Side-chain swaps in an antibody Fv against a Cellulomonas DUF3806 protein

The target was a DUF3806 domain-containing protein from Cellulomonas: MQVEPLNAAELVWAAQHREIISGLCAGTVDTQTLGDLFDRVQAIWLQSEVQDRTDPESLVHAFGVSLGDLVAQRVPALLWGSAPGDGSAELVLTHPQVDLVVFPVAAVAQAWGEAPVGWVAQYVDEASTGALEIIAGAHQPH

The starting Fv, with heavy (HC) and light (LC) chains each numbered sequentially: VH: EVQLVESGGGLVQPGGSLRLSCAASGFTFDSSNMHWVRQAPGKGLEWVAYINSDGSYKSYADSVKGRFTISADTSKNTAYLQMNSLRAEDTAVYYCARFSLWLLGALLYWGQGTLVTVSS VL: DIQMTQSPSSLSASVGDRVTITCRASQSIGNFLAWYQQKPGKAPKLLIYSASVRLSGVPSRFSGSRSGTDFTLTISSLQPEDFATYYCQQTYSYPRTFGQGTKVEIK

Backbone model:
Amino acid sequence: MQVEPLNAAELVWAAQHREIISGLCAGTVDTQTLGDLFDRVQAIWLQSEVQDRTDPESLVHAFGVSLGDLVAQRVPALLWGSAPGDGSAELVLTHPQVDLVVFPVAAVAQAWGEAPVGWVAQYVDEASTGALEIIAGAHQPH
Amino acid sequence: EVQLVESGGGLVQPGGSLRLSCAASGFTFDSSNMHWVRQAPGKGLEWVAYINSDGSYKSYADSVKGRFTISADTSKNTAYLQMNSLRAEDTAVYYCARFSLWLLGALLYWGQGTLVTVSS
Amino acid sequence: DIQMTQSPSSLSASVGDRVTITCRASQSIGNFLAWYQQKPGKAPKLLIYSASVRLSGVPSRFSGSRSGTDFTLTISSLQPEDFATYYCQQTYSYPRTFGQGTKVEIK
């Protein structure tokens, strides 16, 4: 799998989606505030009848970018990159030395409508711990 | 080191019941996201059941709905599979497996399996 | 339910051969597909997630690819330790179904 650095359009796209979350959180975005927002927005979306629900795509993208940012804060060696997707690139986190790819946008897409309360905190903890273990295993002496 | 250990398998008569346990260790937090996957002798893998981290979502294969119940005790880091009204076709090695959220649901950790034999 | 049709059900090949195993999904599942290796008497082992991403520690001779609903596991140069049964699994929706498996035998 080939991951490229983000191009200018992708950087703007990510920044626009971060702004969506910043606006909804009214300031600081961290694991707790993103998690509370995610749980609330998902619950509101689920309260609508299935035929009346809006397409969640923009929300999935916005939560996915902010979720990835939280993982990268815990694992600074992870960098945003662009991977081949279905007709368009997918934003992922990758490591420059170790075979490691994290898919925060796809993870939100997979969980949307089915995520338990507290899913964001669980994801951040699992992803950062898993990534750190893989990175540490690659640098073990002897 | 992450480990999953199944227990509770054995020989049981048709119509009987068994409860399987899956004890997890080596995780950095207490959460469930546990699957049961079974494999009949000489056959392929069959997904059986899933429970999410807070138990709010459970899913079952059609072949076991109404007979099997998945549950978890996150304080003990243990998942359970209650199997009732057992049939000969439920004979299999039962694996517990834990998916990783960040691997998009791929089953990264597997136990060694526990054998359930349903025979008269 | 999403059906995963895996082929072939078995194959025999020589050390050094290129081996290709295919799974077809009954509907679009994006890249939500994993590949597993299982040796006799052992639990399955994850090889590939997201259709094409090799798990750290898996030999580079293993690769995964996707074309639409068709997914391929390739072993570029078969080794004696690759004698095993291989399974695909879709991770798109519940029930997260497996293919029926492909047994790889080494001549």

Every structure and outcome here reflects a computed view of the interface, not a laboratory measurement.

1. LC Phe32Tyr was predicted to be advantageous. This CDR-L1 ring already lay against target Ala106 and Gln110, and tyrosine kept that packing while hydrogen bonding to the Ala106 backbone. The added hydroxyl probably helped by anchoring a well-placed ring, although HC Asn52 and LC Tyr94 also picked up contacts with target Glu114. The variant became the running best.

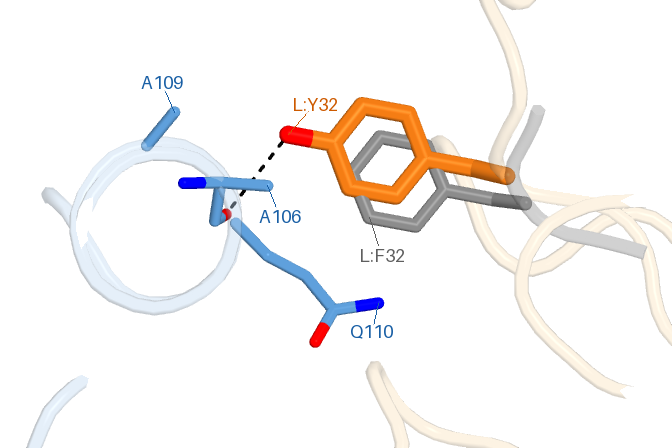
LC Phe32Tyr beside target Ala106, Ala109 and Gln110, with the old side chain gray, the new one orange and target residues blue. Each close-up shows one of several predicted models, with close polar atoms joined by dashes; the text goes by what most predictions agree on, which may be fewer bonds.

2. HC Phe29Ile was predicted to be tolerated. The CDR-H1 phenylalanine had rested on target Glu126, whereas isoleucine found no lasting partner. HC Ser53 gained a hydrogen bond to target Gln122 as other CDR-H2 contacts with Glu114 and Pro116 lapsed. The ring seemed dispensable, but the running best stood.

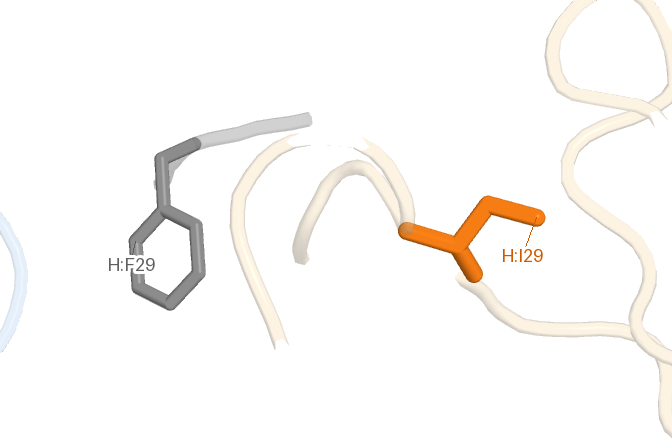
HC Phe29Ile, with the old binder laid onto the new pose and no target residue near enough to draw.

3. HC Asn52Val left predicted affinity about level and was not kept. Valine could not make the CDR-H2 asparagine's hydrogen bond to the target Glu114 backbone, and neighbouring contacts faded too. Either these were worth little, or a new bond from HC Tyr109 to target Glu133 compensated.

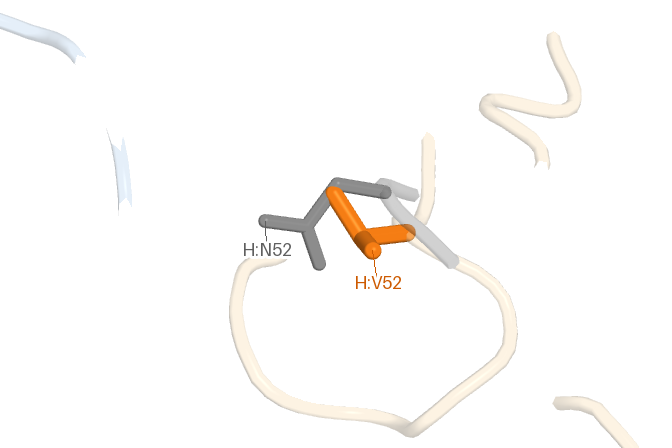
HC Asn52Val, with the old binder overlaid on the new pose and no target residue within drawing range.

4. With LC Val53Ala, predicted affinity rose. In CDR-L2, valine had touched target Met1 and Phe103; alanine touched only Phe103, and CDR-H2 contacts with target Glu114 and Pro116 dropped away. These losses do not explain the gain, though a smaller side chain may have sat more comfortably against Phe103. This became the running best.

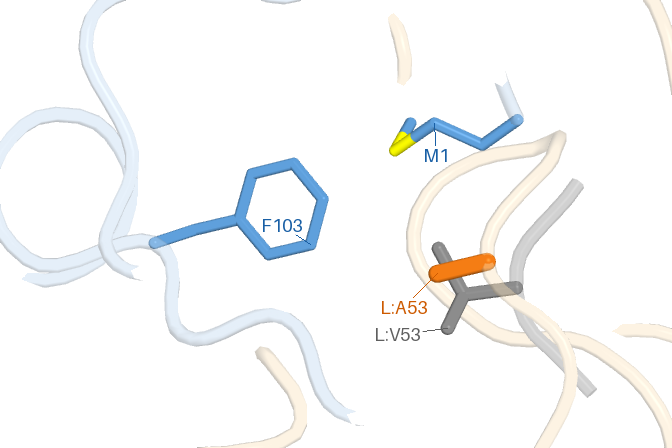
LC Val53Ala with target Met1 and Phe103.

5. HC Phe29His/HC Asp54Trp/LC Tyr32Ser/LC Ser52Lys was predicted to be severely damaging and was discarded. HC His29 traded packing on target Asp125 for a hydrogen bond to Glu126, HC Trp54 settled on target Pro116 and Gln122, and LC Lys52 reached the target Pro84 backbone. However, LC Ser32 gave up tyrosine's whole hold on target Ala106 and Gln110, and the salt bridge from HC Arg98 to target Glu126 broke. The missing ring was a plausible culprit, though not tested alone.

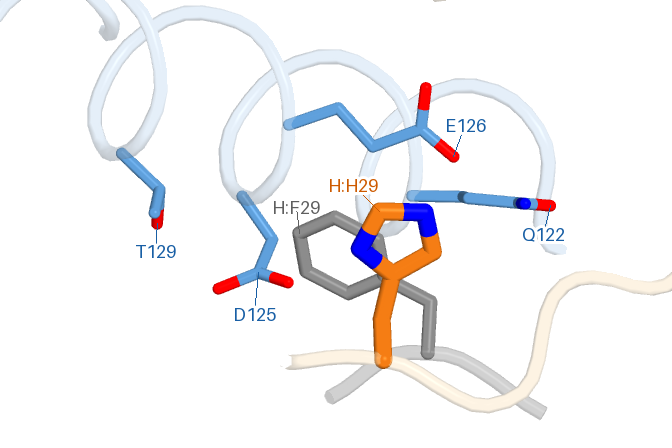
HC Phe29His near target Gln122, Asp125, Glu126 and Thr129.

6. HC Ser31Asp/HC Ser53Phe/HC Ser100His/HC Leu101Phe lowered predicted affinity, leaving the running best in place. HC Phe101 in CDR-H3 reproduced leucine's contacts with target Trp119, Gln122, Tyr123 and Glu126. HC Phe53 added packing on target Pro116 and Gln122, while HC His100, like serine, only grazed Glu126. HC Asp31 still hydrogen bonded to Gln122 but brought a carboxylate close to Glu126, so repulsion may have contributed.

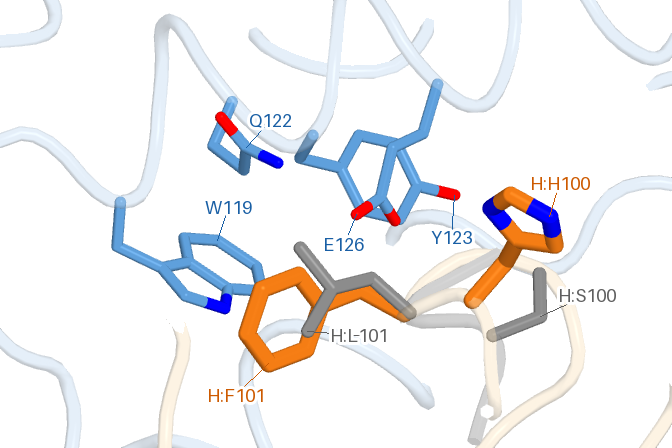
HC Leu101Phe and HC Ser100His with target Trp119, Gln122, Tyr123 and Glu126.

7. HC Asp54Arg/HC Trp102Phe/LC Tyr32Ile/LC Thr91Ile was predicted to destabilize the complex greatly and was dropped. HC Arg54 gained a hydrogen bond to the target Ala115 backbone, and HC Phe102 kept tryptophan's contacts except target Leu100. Both LC isoleucines merely brushed target Gln110, forfeiting the tyrosine's packing and hydrogen bond as well as the backbone bond from LC Thr91. The HC Arg98 salt bridge also went. Loosening around Gln110 was a likely cause, but no single swap could be blamed.

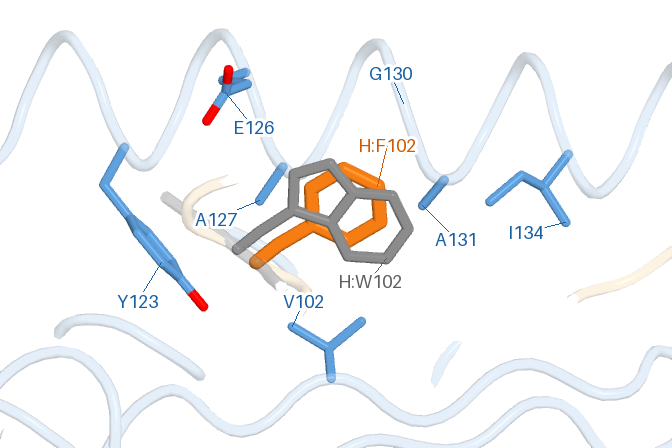
HC Trp102Phe among target Val102, Tyr123, Glu126, Ala127, Gly130 and Ile134.

8. For HC Ser32Tyr/HC Phe99Gln/HC Ser100Ala/HC Trp102Phe, predicted affinity was higher. HC Tyr32 packed on target Glu126, where serine had made no stable contact, while HC Gln99 and HC Ala100 only skimmed it. HC Phe102 let go of target Leu100 and Glu126 but stayed on the largely nonpolar patch of Val102, Tyr123, Ala127, Gly130 and Ile134. HC Asn33 and the HC Ser31 backbone now hydrogen bonded to target Gln122, and HC Tyr57 met target Pro116. Despite losing the HC Arg98 salt bridge, the whole set went forward as the running best.

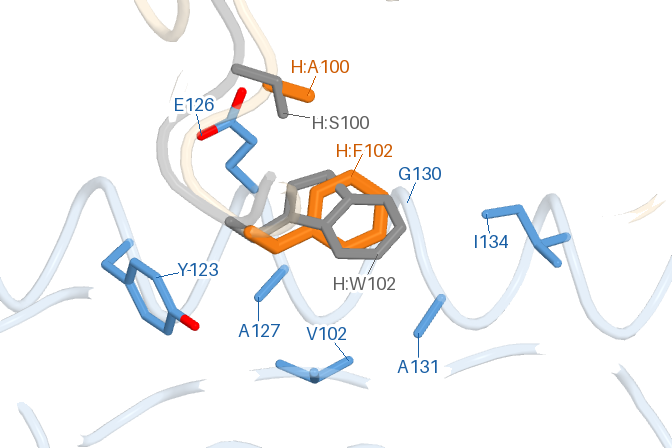
HC Trp102Phe and HC Ser100Ala with target Val102, Tyr123, Glu126, Ala127, Gly130 and Ile134.

9. Predicted affinity fell with the reversion HC Phe102Trp. The indole again reached target Leu100 and Glu126, but HC Asn33 lost target Gln122 and HC Tyr57 lost target Pro116. This isolated phenylalanine as the favored ring in this background, and it stayed. Perhaps its smaller size let the neighbouring loops seat better.

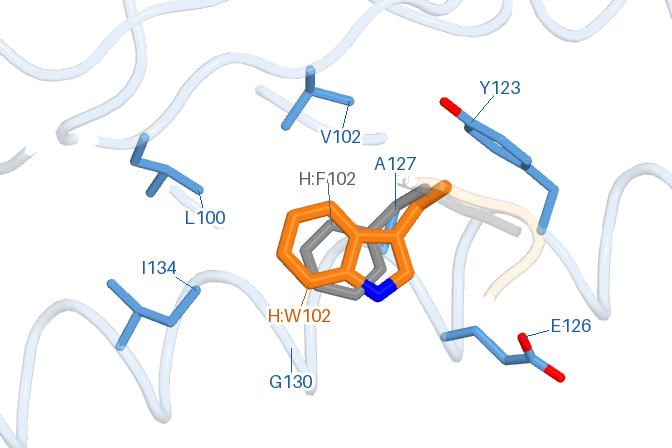
HC Phe102Trp against target Leu100, Val102, Tyr123, Glu126 and Ile134.

10. LC Thr91Val was predicted to be neutral and was not adopted. This CDR-L3 residue bonded to target Gln110 through its backbone, which the similarly shaped valine preserved, so the hydroxyl appeared unnecessary. The bond had been absent with the larger isoleucine in variant 7, albeit amid other swaps.

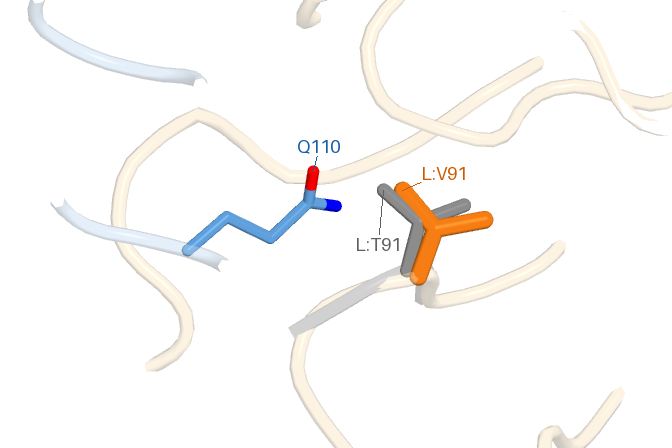
LC Thr91Val next to target Gln110.

11. LC Ser56Gly made no appreciable difference to predicted affinity. The CDR-L2 serine had been only loosely near target Val98, Asp99, Ile134 and Ala138. Glycine formed a main-chain hydrogen bond with Asp99, and HC Tyr109 bonded to target Glu133, yet these apparently peripheral additions did not displace the running best.

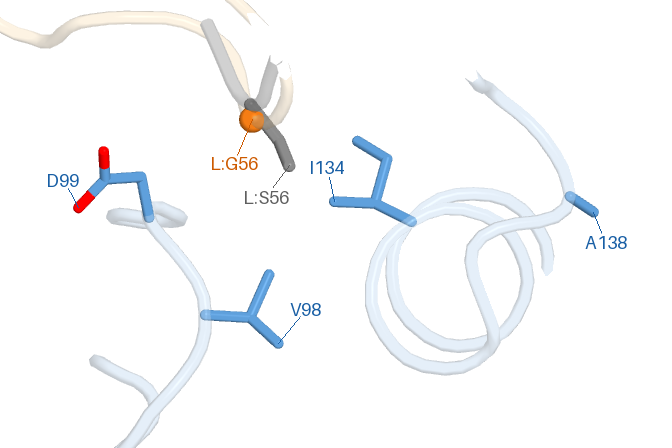
LC Ser56Gly near target Val98, Asp99, Ile134 and Ala138.

12. HC Tyr32Ile/HC Asn33Leu/HC Leu104Tyr/LC Tyr49Ala was predicted to be highly damaging and was set aside. It could not be placed reliably on the target, so only the old contacts offered clues. HC Tyr32 and HC Asn33 had held target Glu126 and Gln122, and HC Leu104 had nestled against target Phe103, Ala106 and Ala107. The framework residue LC Tyr49 had covered target Val101 and Phe103 and bonded to the Val101 backbone. Disturbing these supports together was probably too much.

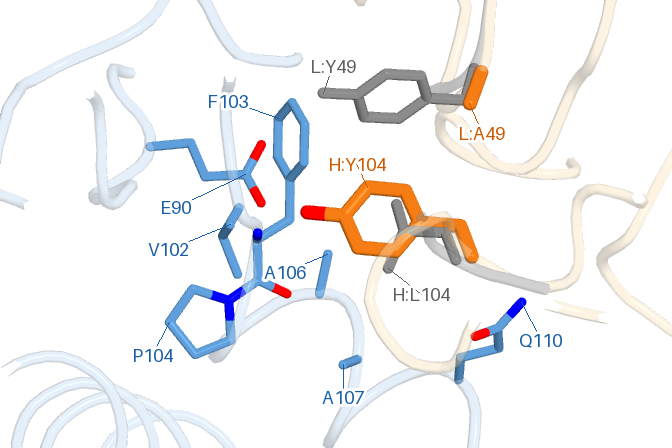
HC Leu104Tyr and LC Tyr49Ala, laid onto the earlier design's pose, with target Val102, Phe103, Ala106, Ala107 and Gln110.

13. HC Ser31Tyr/HC Tyr32Leu/HC Asn33Thr/LC Tyr32His was predicted to destabilize the complex, and the running best held. HC Tyr31 packed on target Gln122 and hydrogen bonded to Asp125, but HC Leu32 left target Glu126 and HC Thr33 lost asparagine's bond to Gln122. LC His32 retained target Gln110 without Ala106. Fresh contacts from HC Phe29 and HC Ser53 seemingly could not repay the combined losses.

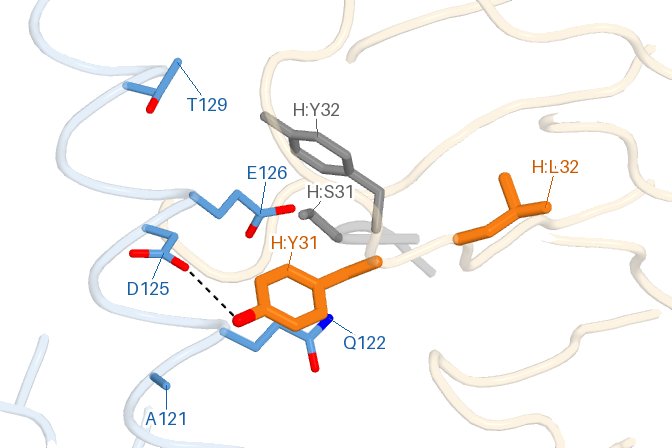
HC Ser31Tyr and HC Tyr32Leu with target Gln122, Asp125, Glu126 and Thr129.

14. With LC Ser50Glu, predicted affinity was lower. Glutamate kept the CDR-L2 serine's contact with target Phe103 but placed a negative charge near target Glu90. Repulsion was the likeliest explanation, since CDR-H3 actually gained contacts with target Glu126 and Gln110. Serine was retained.

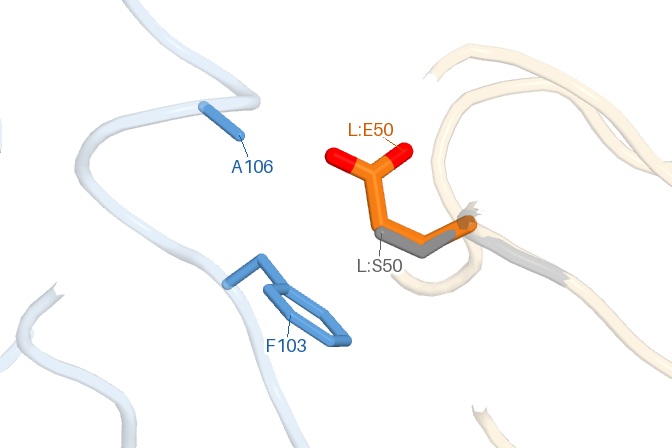
LC Ser50Glu beside target Phe103 and Ala106.

15. HC Ser56Asp was predicted to be tolerated, without improving on the running best. The CDR-H2 serine had scarcely reached target Pro116, and aspartate had no consistent contact, which presumably made its charge harmless. Hydrogen bonds from HC Ser53 to target Gln122 and HC Tyr109 to target Glu133 reappeared with no evident benefit.

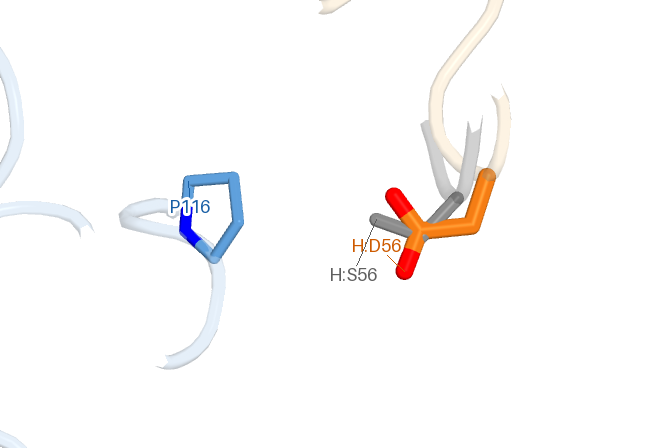
HC Ser56Asp near target Pro116.

16. Predicted affinity fell steeply with HC Leu101Tyr/HC Leu104Asn/LC Tyr32Phe/LC Ala53Glu, which was not kept. HC Tyr101 exchanged target Gln122 for Trp119, and LC Glu53 spread onto target Met1 and Val101. The polar HC Asn104 kept target Phe103 but lost Ala106, Ala107 and the backbone bond to Gln110, while LC Phe32 lacked the hydroxyl favored in variant 1. LC Tyr49 also slipped off Phe103. Together these changes probably weakened the grip on this hydrophobic surface.

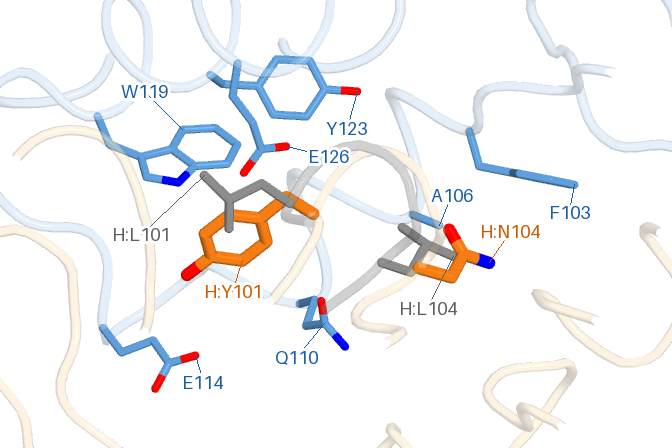
HC Leu101Tyr and HC Leu104Asn with target Phe103, Ala106, Gln110, Trp119, Tyr123 and Glu126.

The overall best was variant 8, carrying HC Ser32Tyr/HC Phe99Gln/HC Ser100Ala/HC Trp102Phe/LC Phe32Tyr/LC Val53Ala. Its interface was modelled with confidence, and its predicted affinity was far higher than at the start.

Its sequences were: VH: EVQLVESGGGLVQPGGSLRLSCAASGFTFDSYNMHWVRQAPGKGLEWVAYINSDGSYKSYADSVKGRFTISADTSKNTAYLQMNSLRAEDTAVYYCARQALFLLGALLYWGQGTLVTVSS VL: DIQMTQSPSSLSASVGDRVTITCRASQSIGNYLAWYQQKPGKAPKLLIYSASARLSGVPSRFSGSRSGTDFTLTISSLQPEDFATYYCQQTYSYPRTFGQGTKVEIK

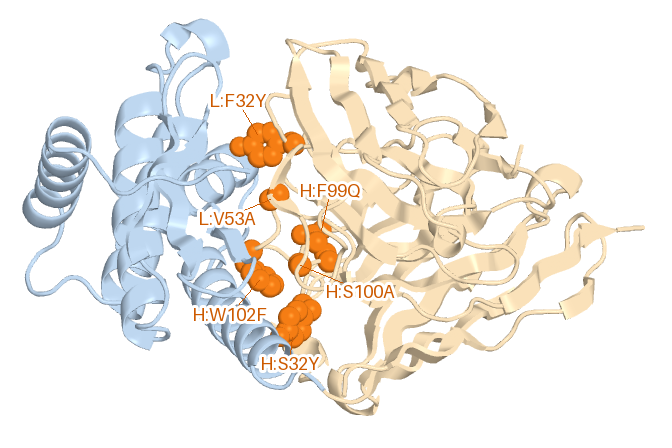
The final complex, with the target pale blue, the binder pale orange and side chains that differ from the start as orange spheres.

For this target, the predictions favored a hydrophobic CDR-H3 flanked by tyrosines. HC Phe102 was preferred to tryptophan against target Val102, Tyr123, Ala127, Gly130 and Ile134. HC Leu101 lay along target Gln122, Tyr123 and Glu126, and HC Leu104 on target Phe103, Ala106 and Ala107, though both leucines were replaced only alongside other swaps.

In the light chain, single swaps supported LC Tyr32, for its ring and hydroxyl at target Ala106, and the small LC Ala53 beside target Phe103. LC Thr91 or valine preserved the backbone bond to target Gln110. The favored model also used LC Tyr49 on target Val101 and Phe103, HC Tyr32 on target Glu126, the HC Asn33 amide on target Gln122, and salt bridges from LC Arg54 and LC Arg66 to target Asp99 and Asp86.

The predictions argued against acidic side chains near target Glu90 and, less certainly, Glu126, and against combinations that stripped the contacts around Phe103, Ala106 and Gln110. Extra contacts at the rim brought little predicted benefit, and at HC 102 and LC 53 the smaller side chain was favored even though it touched less of the target.